# Reading a nanobody interface with Endonuclease V

The target is bacterial Endonuclease V: MQPVIQHPWDVTPDDALEIQKHLAARVVKEDRLGPVARIAGIDVAYHKDNDTLIATVAVLDATTLEVIEQRALAGQASFPYVPGLFSFRELPPVIELLATLEQRPDLIICDGQGIAHPRRLGLASHLGVLFDVPTIGCGKTRFIGEHLPPPNQRGGVAALMDGDEQIGAALRTQDGTNPVYVSIGHNVTLETACKWVLAASPRFRLPETTRCADQHGRQFARQLSVPSSTPT

The starting nanobody, numbered sequentially like the target, is: EVQLVESGGGVVQPGGSLRLSCAASGFTLSLFIMYWYRQAAGIERELIATISSWGSIYYVDSVKGRFTISRDNSENTMYLQMNSLRAEDTGLYYCARGDRSRNGPDYWGQGTLVTVSS

A model of the two together, with the target as the first chain:
């Protein structure tokens, strides 16, 4: 996969804010997806001791949730740690990673926010606009917004509000577990986003897309840590 | 249980200095992204400084060159040295811990008040 929009990545935080504002106007909040046969998960994990990160993609059959393809690579992040701008750290290696896919996904579920973001351009929305691909944000934790407790049963949902604006949903994927935070990325409605996150989460709190990407990324990171036994 | 306790706030004249401390318990501070935020009356909290787990540091322009973030891993404590203080620096100062996954702060201290007045 290749992006359809390009912008500079080596920019100041102020320039990054302006890029976010510009791209946010391009987010489509309507269903612009055909049949969904393949869903993908994107995960980014940081090395404990440096700016190395592991970007991972897992492409799953949308019906069986079995892994069709998975890729990982190690990247470097130089953009500073500024809350709300982490996509400028994480998307460069993700773009490189997505260029290696043979099985194009019809929908991507990101471990991160979509429009549930101060400038309405979280990781999922940023990725979706760059590639013009349907994307969903499914965050483990709330970034911004307030909600009432969702009903305790699987499928329980509460609106996530920033003032008078609904920016996402707190969705209970399993009975009695903490909700996940679902938001529009791009080319989907919030209702469609919640349905897909729930369908992708049959047994665990987090979607299988996120879980498979995380598992592969951990495996890849362990392989990188094995030292060479060959002397020089 | 994760806890963050700020201290070292007080009243100081313009041009003065203060050193804030953030004592962490329930986690190893050096394994996380740590933040300093401040909040003036009637304004949203604003980021002022970041330190990563390996020591990479960022300051917003309004404090750069005047404030210094640091940590002491043996004391599990983060610091903010504030020099050349201005009236605009008055506010409630918070330390916060970052979630490694990308959303920004997941735990906050209660804050320590800094007042810069003549």
């Amino acid at each position: 996969m290749q992006p359809v929009i390009q912008h500079p990545w080596d920019v100041t935080p102020d320039d990054a804010l302006e890029i976010q504002k510009h791209l946010a106007a391009r987010v489509v909040k309507e269903d612009r997806l055909g049949p969904v046969a393949r869903i993908a998960g994107i995960d980014v994990a940081y090395h404990k001791d440096n700016d190395t990160l592991i970007a991972t993609v897992a492409v799953l059959d949308a019906t069986t949730l079995e892994v069709i393809e998975q890729r990982a690579l190690a990247g470097q992040a130089s953009f500073p740690y500024v809350p709300g701008l982490f996509s400028f750290r994480e998307l460069p290696p993700v773009i490189e990673l997505l260029a290696t896919l043979e099985q194009r996904p019809d929908l991507i579920i990101c471990d991160g926010q979509g429009i549930a973001h101060p400038r309405r351009l979280g990781l999922a929305s940023h990725l979706g606009v760059l590639f013009d691909v349907p994307t969903i944000g499914c965050g483990k934790t709330r970034f911004i917004g307030e909600h009432l407790p969702p009903p305790n049963q699987r499928g329980g949902v509460a609106a996530l509000m920033d003032g008078d604006e609904q920016i996402g949903a707190a969705l209970r994927t399993q009975d009695g577990t903490n909700p996940v935070y679902v938001s529009i990325g791009h080319n989907v409605t919030l209702e469609t986003a919640c349905k897909w996150v729930l369908a992708a989460s049959p047994r665990f709190r987090l979607p299988e897309t996120t879980r498979c990407a995380d598992q592969h990324g951990r495996q890849f990171a362990r392989q990188l840590s094995v030292p060479s036994s060959t002397p020089t | 249980e994760v806890q963050l306790v700020e201290s070292g706030g007080g009243v100081v004249q313009p041009g003065g200095s203060l050193r804030l401390s953030c004592a962490a318990s329930g986690f190893t501070l050096s394994l996380f992204i740590m933040y300093w935020y401040r909040q003036a009356a009637g304004i949203e909290r604003e980021l002022i400084a970041t330190i990563s787990s390996w020591g990479s540091i960022y300051y917003v322009d309004s404090v750069k060159g005047r404030f210094t973030i640091s940590r002491d891993n043996s004391e599990n404590t983060m610091y903010l040295q504030m020099n050349s203080l201005r009236a605009e620096d008055t506010g409630l100062y918070y330390c916060a811990r970052g979630d490694r996954s990308r959303n920004g702060p997941d735990y906050w201290g209660q804050g320590t008040l800094v007042t810069v007045s003549s």

All structures and changes in binding described here are computed predictions, and none has been confirmed by measurement.

## Around target Y81 and P83

Problem: Is Y35G/R102I in the binder expected to enhance or reduce affinity?

Solution: It is expected to reduce it greatly. Binder Y35 originally rests on target P83, while R102 in CDR3 forms a salt bridge with target E90. The new design cannot be placed reliably, and neither replacement can be blamed alone.

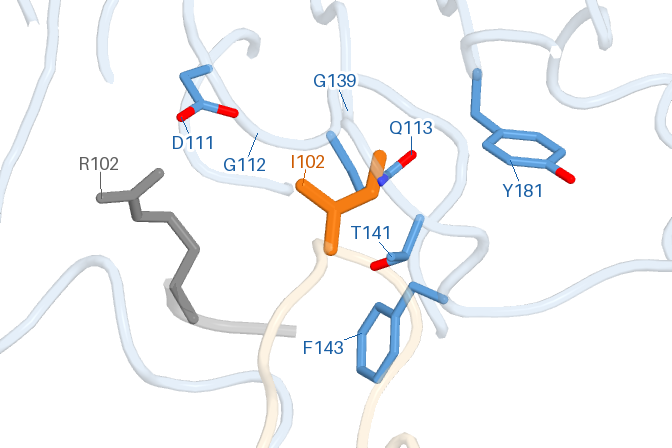
R102I overlaid on the earlier pose near target D111, T141 and F143, with the old side chain gray, the new orange and target residues blue. These views use one predicted model apiece and draw its polar contacts as dashes; some don't hold up in repeat predictions, and the text doesn't count them.

Problem: In which direction does Y58E/P105Y shift affinity?

Solution: Downward, likely by a lot. Binder Y58 lies against target P13, P80 and V82, and binder P105 against target P83. No dependable pose emerges, but this nonpolar surface may suit neither a charge nor extra bulk.

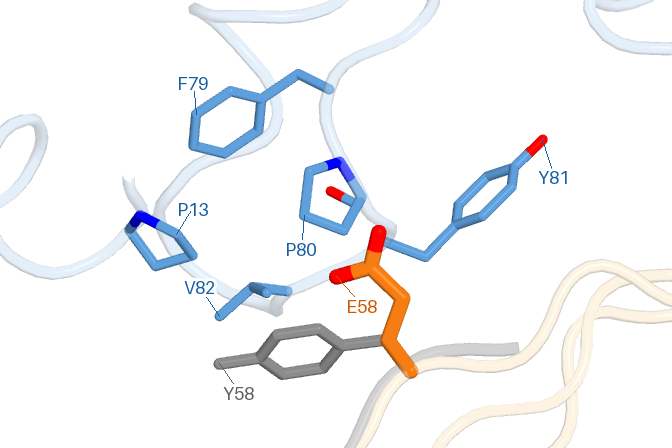
Y58E overlaid on the earlier pose near target P13, P80 and V82.

Problem: What consequence does S52M have for binding?

Solution: Predicted binding becomes much weaker. This small CDR2 serine sits against target Y81. Methionine may be too long for the space, though its position is uncertain.

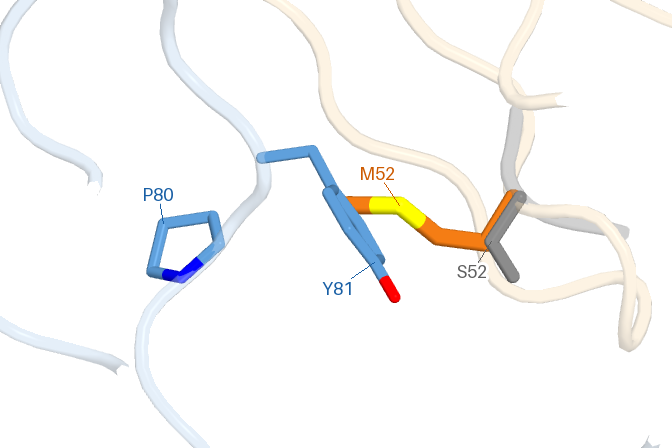
S52M overlaid on the earlier pose beside target P80 and Y81.

Problem: Should Y35W/S52D enhance or reduce affinity?

Solution: A reduction is expected. The replacements enlarge the ring that met target P83 and add charge beside target Y81. Without a reliable pose, either could be responsible.

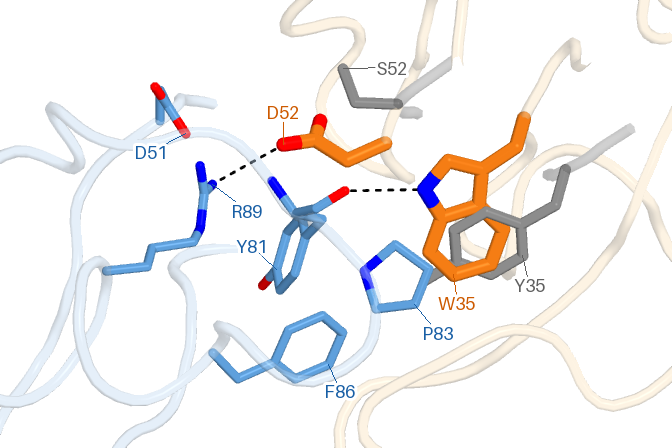
Y35W/S52D with target D51, Y81 and P83.

## The surfaces near target D51 and E90

Problem: Which way does W54G move affinity?

Solution: Upward; affinity likely rises sharply, making this design the running best. The CDR2 tryptophan covered target D49, N50, D51 and Y81 and hydrogen-bonded to D51. Glycine bonds to target D51 through its backbone, binder S52 and S56 join in, and binder I33 reaches target F86. Removing the ring may let the loop settle around the carboxylate.

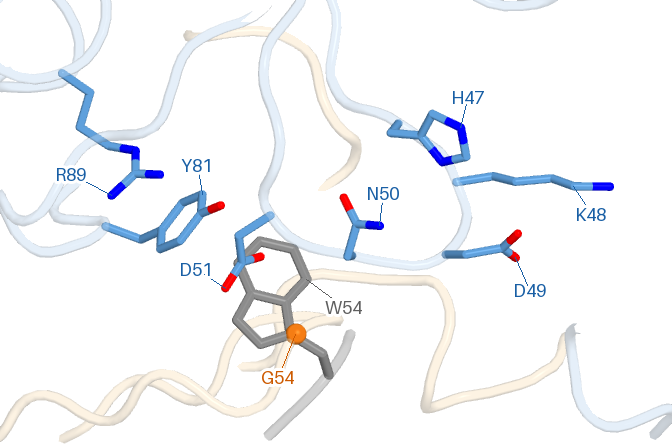
W54G with target D49, N50, D51 and Y81.

Problem: What does I33Y/R102G do to binding?

Solution: Modelled binding becomes much weaker. In CDR1, tyrosine keeps isoleucine's contact with target Y81 but loses F86. Glycine gives up arginine's contacts with target F86 and E90, bonding instead to T141 through its backbone. New hydrogen bonds from binder R100 and S101 apparently cannot compensate.

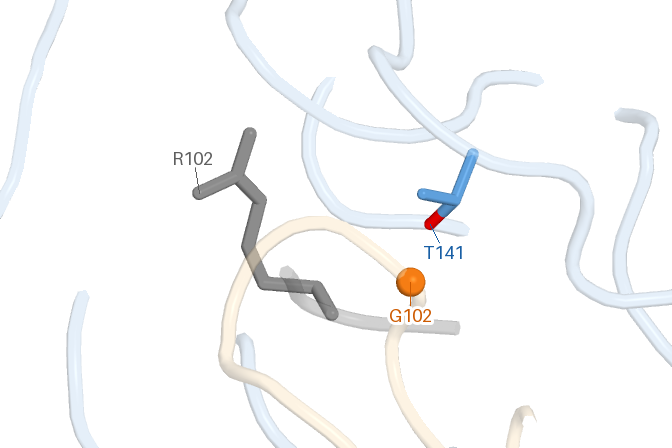
R102G near target T141, with the old binder overlaid on the new pose.

Problem: Is R102N expected to raise or lower affinity?

Solution: Neither; predicted affinity is about the same. Asparagine only grazes target T141 and F143, but binder R100 takes up contacts with target E90 and the D111 backbone. The nearby arginine may cover for the missing one. The running best keeps R102.

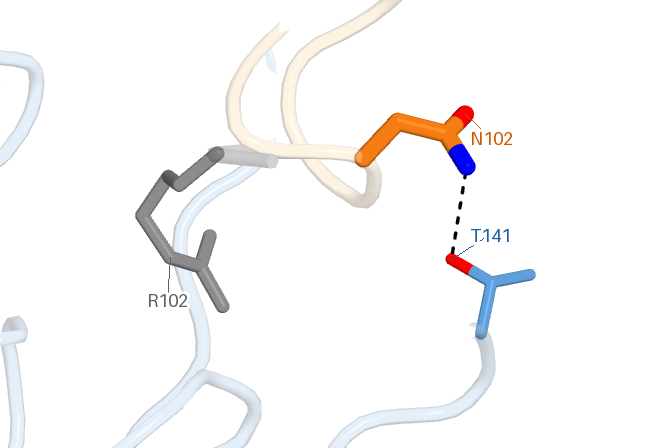
R102N near target T141, with the old binder overlaid on the new pose.

## From target Y46 to F143

Problem: In which direction does R100H shift affinity?

Solution: Likely in neither, and the running best stands. Histidine retains arginine's contact with target Y46 and adds Y81, perhaps offsetting the lost hydrogen bonds to the target backbone at Y46 and H47.

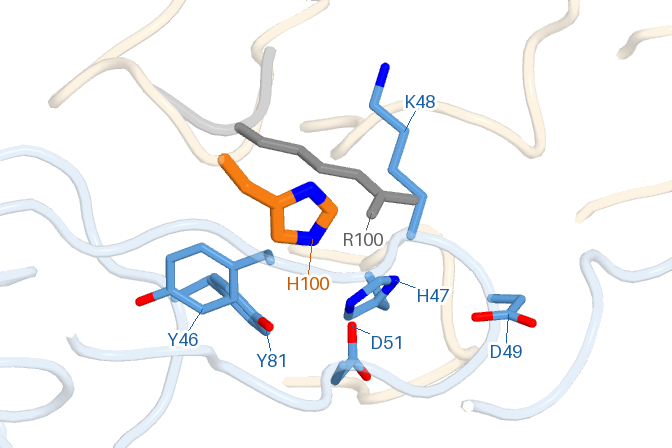
R100H with target Y46, H47 and Y81.

Problem: How does T50L/N103W affect binding?

Solution: Computed binding weakens greatly, with no trustworthy pose. Binder T50 hydrogen-bonded to the backbone of target Y81, and binder N103 to target T141. Larger, greasier side chains plausibly disrupt these polar contacts.

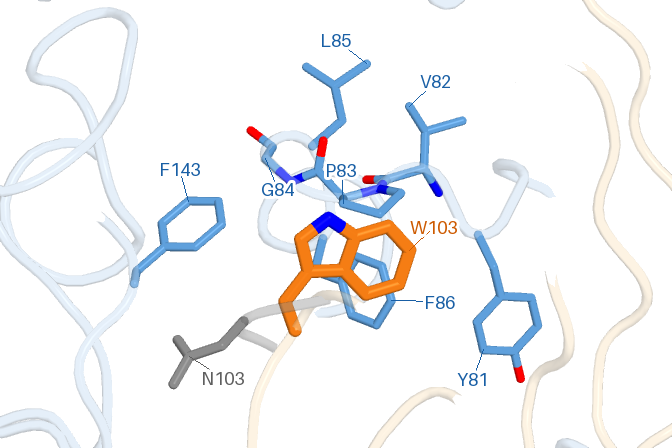
N103W overlaid on the earlier pose near target G84, F86 and F143.

Problem: Is L31S/R100H expected to enhance or reduce affinity?

Solution: It is expected to enhance it, and both replacements join the running best. Binder position 31 only brushes target K48 before and after, while binder H100 lies against target Y46. Since R100H alone was neutral, L31S seems to matter, alone or in combination, but the contacts do not explain why.

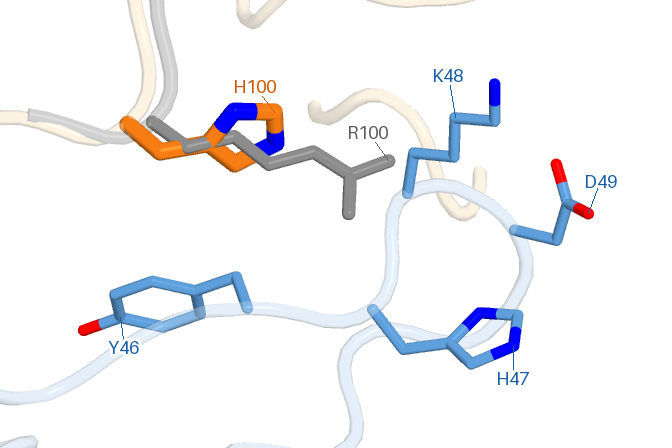
R100H with target Y46, H47 and K48.

Problem: Which way does G54D/H100V move affinity?

Solution: Downward, likely steeply. Aspartate brings a negative charge close to target D51, and binder S52 and S56 lose their hydrogen bonds to that residue. Valine still touches target Y46, so repulsion is the more plausible cause, although it is not isolated.

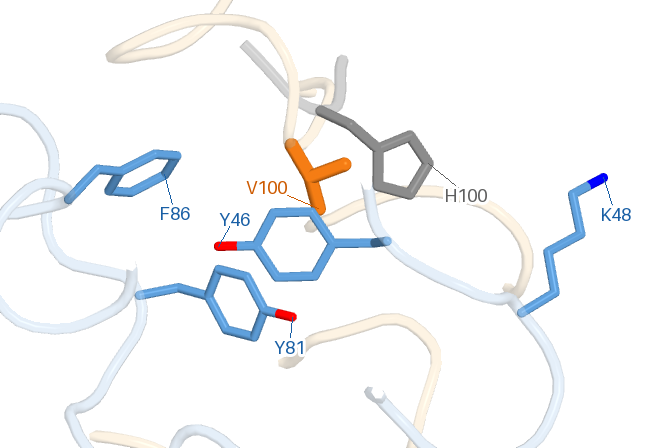
H100V with target Y46, K48 and Y81.

## Along the target's P80 to F86 stretch

Problem: What consequence does Y58A have for binding?

Solution: Predicted binding becomes far weaker, and no reliable pose remains. Alanine presumably cannot span target P13, P80 and V82 as the broad tyrosine ring does.

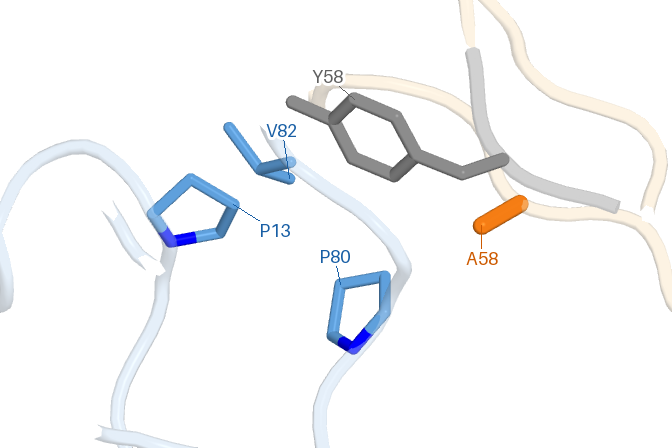
Y58A with target P13, P80 and V82.

Problem: Should T50D/R102G raise or lower affinity?

Solution: A large drop is expected. Binder T50 met target Y81, while binder R102 lay against target F86, E90 and L123. The new arrangement is uncertain, but burying a charge or loosening CDR3 could be costly.

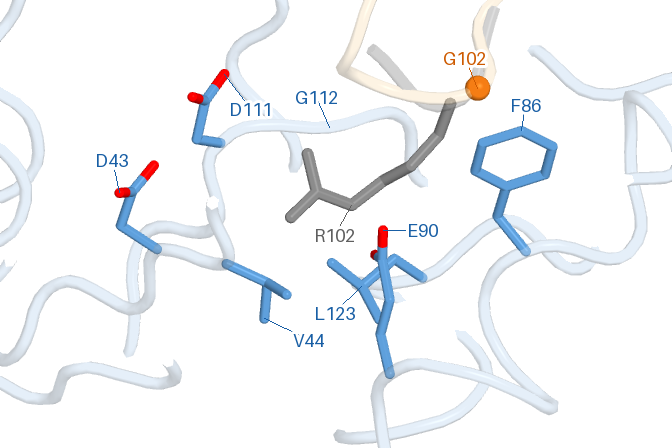
R102G overlaid on the earlier pose near target F86, E90, D111 and L123.

Problem: In which direction does Y35E/H100F shift affinity?

Solution: It likely falls a long way, and the binder cannot be placed with confidence. Glutamate seems a poor substitute for a ring against target P83, while phenylalanine removes histidine's polarity beside target Y46. Their effects cannot be separated.

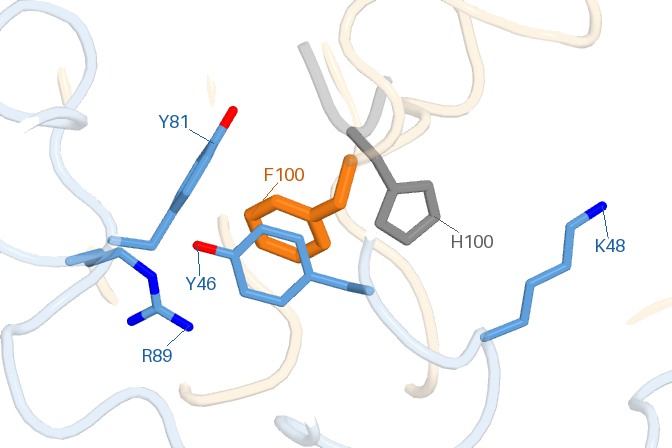
H100F with target Y46, K48 and Y81.

Problem: What does R102H/N103D do to binding?

Solution: Modelled binding becomes stronger, and this design becomes the running best. Histidine gives up the salt bridge to target E90 and makes only glancing contacts. Binder position 103 trades its hydrogen bond with target T141 for bonds to the target backbone at G84, L85 and F86. Consecutive backbone NH groups can cradle a carboxylate, which may explain the gain, though the replacements are only tested together.

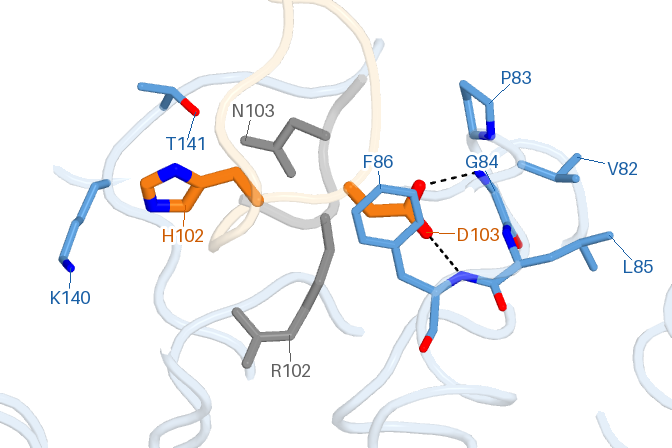
R102H/N103D with target G84, L85, F86 and T141.

Problem: Is S101P/G104D expected to enhance or reduce affinity?

Solution: It is expected to reduce it sharply. Both original residues hardly reached the target. Proline now meets target Y46, F86 and E90, and aspartate meets F143, but binder D103 loses its packing against target P83 and G84, and binder H100 leaves target Y81. A stiffer CDR3 may be displacing more useful contacts.

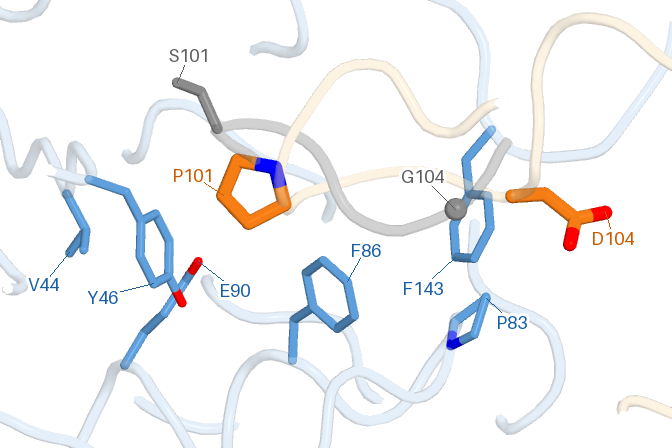
S101P/G104D with target Y46, F86, E90 and F143.

Problem: Which way does Y35L/S52G move affinity?

Solution: Downward, likely by a wide margin. Leucine keeps target P83 and adds Y81, but glycine loses serine's contacts with target D51 and Y81. Binder T50 and H100 also stop packing against target Y81, suggesting a looser fit despite new hydrogen bonds from CDR3.

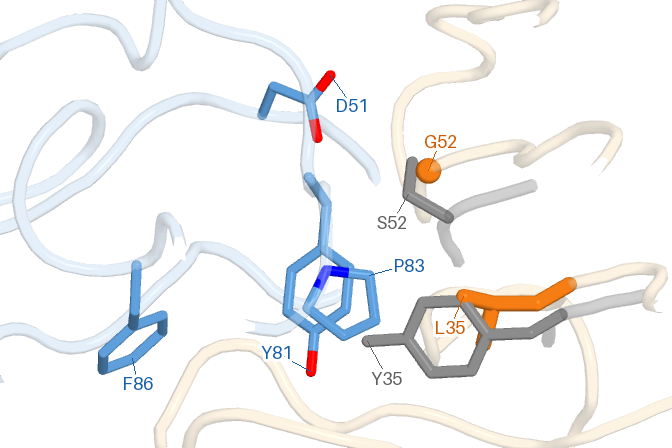
Y35L/S52G with target D51, Y81 and P83.

## The whole interface

The best design overall carries L31S/W54G/R100H/R102H/N103D and is predicted to bind far more strongly than the start.

Its sequence is: EVQLVESGGGVVQPGGSLRLSCAASGFTLSSFIMYWYRQAAGIERELIATISSGGSIYYVDSVKGRFTISRDNSENTMYLQMNSLRAEDTGLYYCARGDHSHDGPDYWGQGTLVTVSS

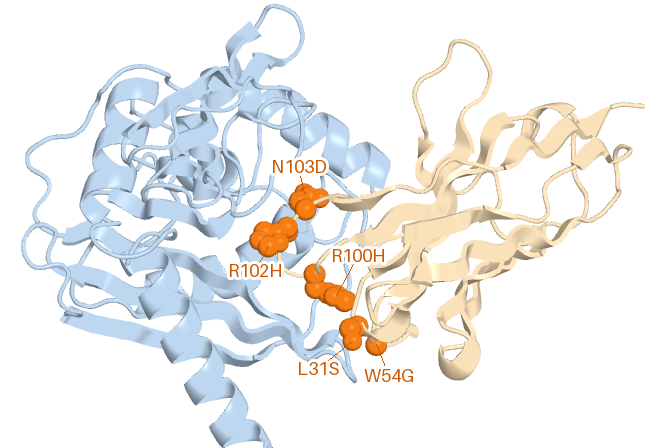
The final complex, with the target pale blue, the binder pale orange and side chains that differ from the start as orange spheres.

The predictions favor a binder that fits snugly around the target's P80 to P83 loop. Binder I33, T50 and S52 surround target Y81, while binder Y35, L47 and P105 meet target P83. Binder Y58 supplies a broad ring against target P13, P80 and V82, and is best kept.

In CDR2, they favor glycine at binder position 54, with serines at 52 and 56 donating hydrogen bonds to target D51. In CDR3, they favor binder D103 against the target's G84 to F86 backbone, paired with histidine at binder position 102, where arginine is dispensable. Binder position 100 accepts arginine or histidine against target Y46, with a predicted gain when histidine comes with binder S31.

The predictions argue against bulk at binder positions 52 and 54. On the less certain evidence of paired replacements, they also discourage acidic side chains at binder positions 50, 52, 54 and 58, replacing binder Y35, and stiffening CDR3 at positions 101 and 104.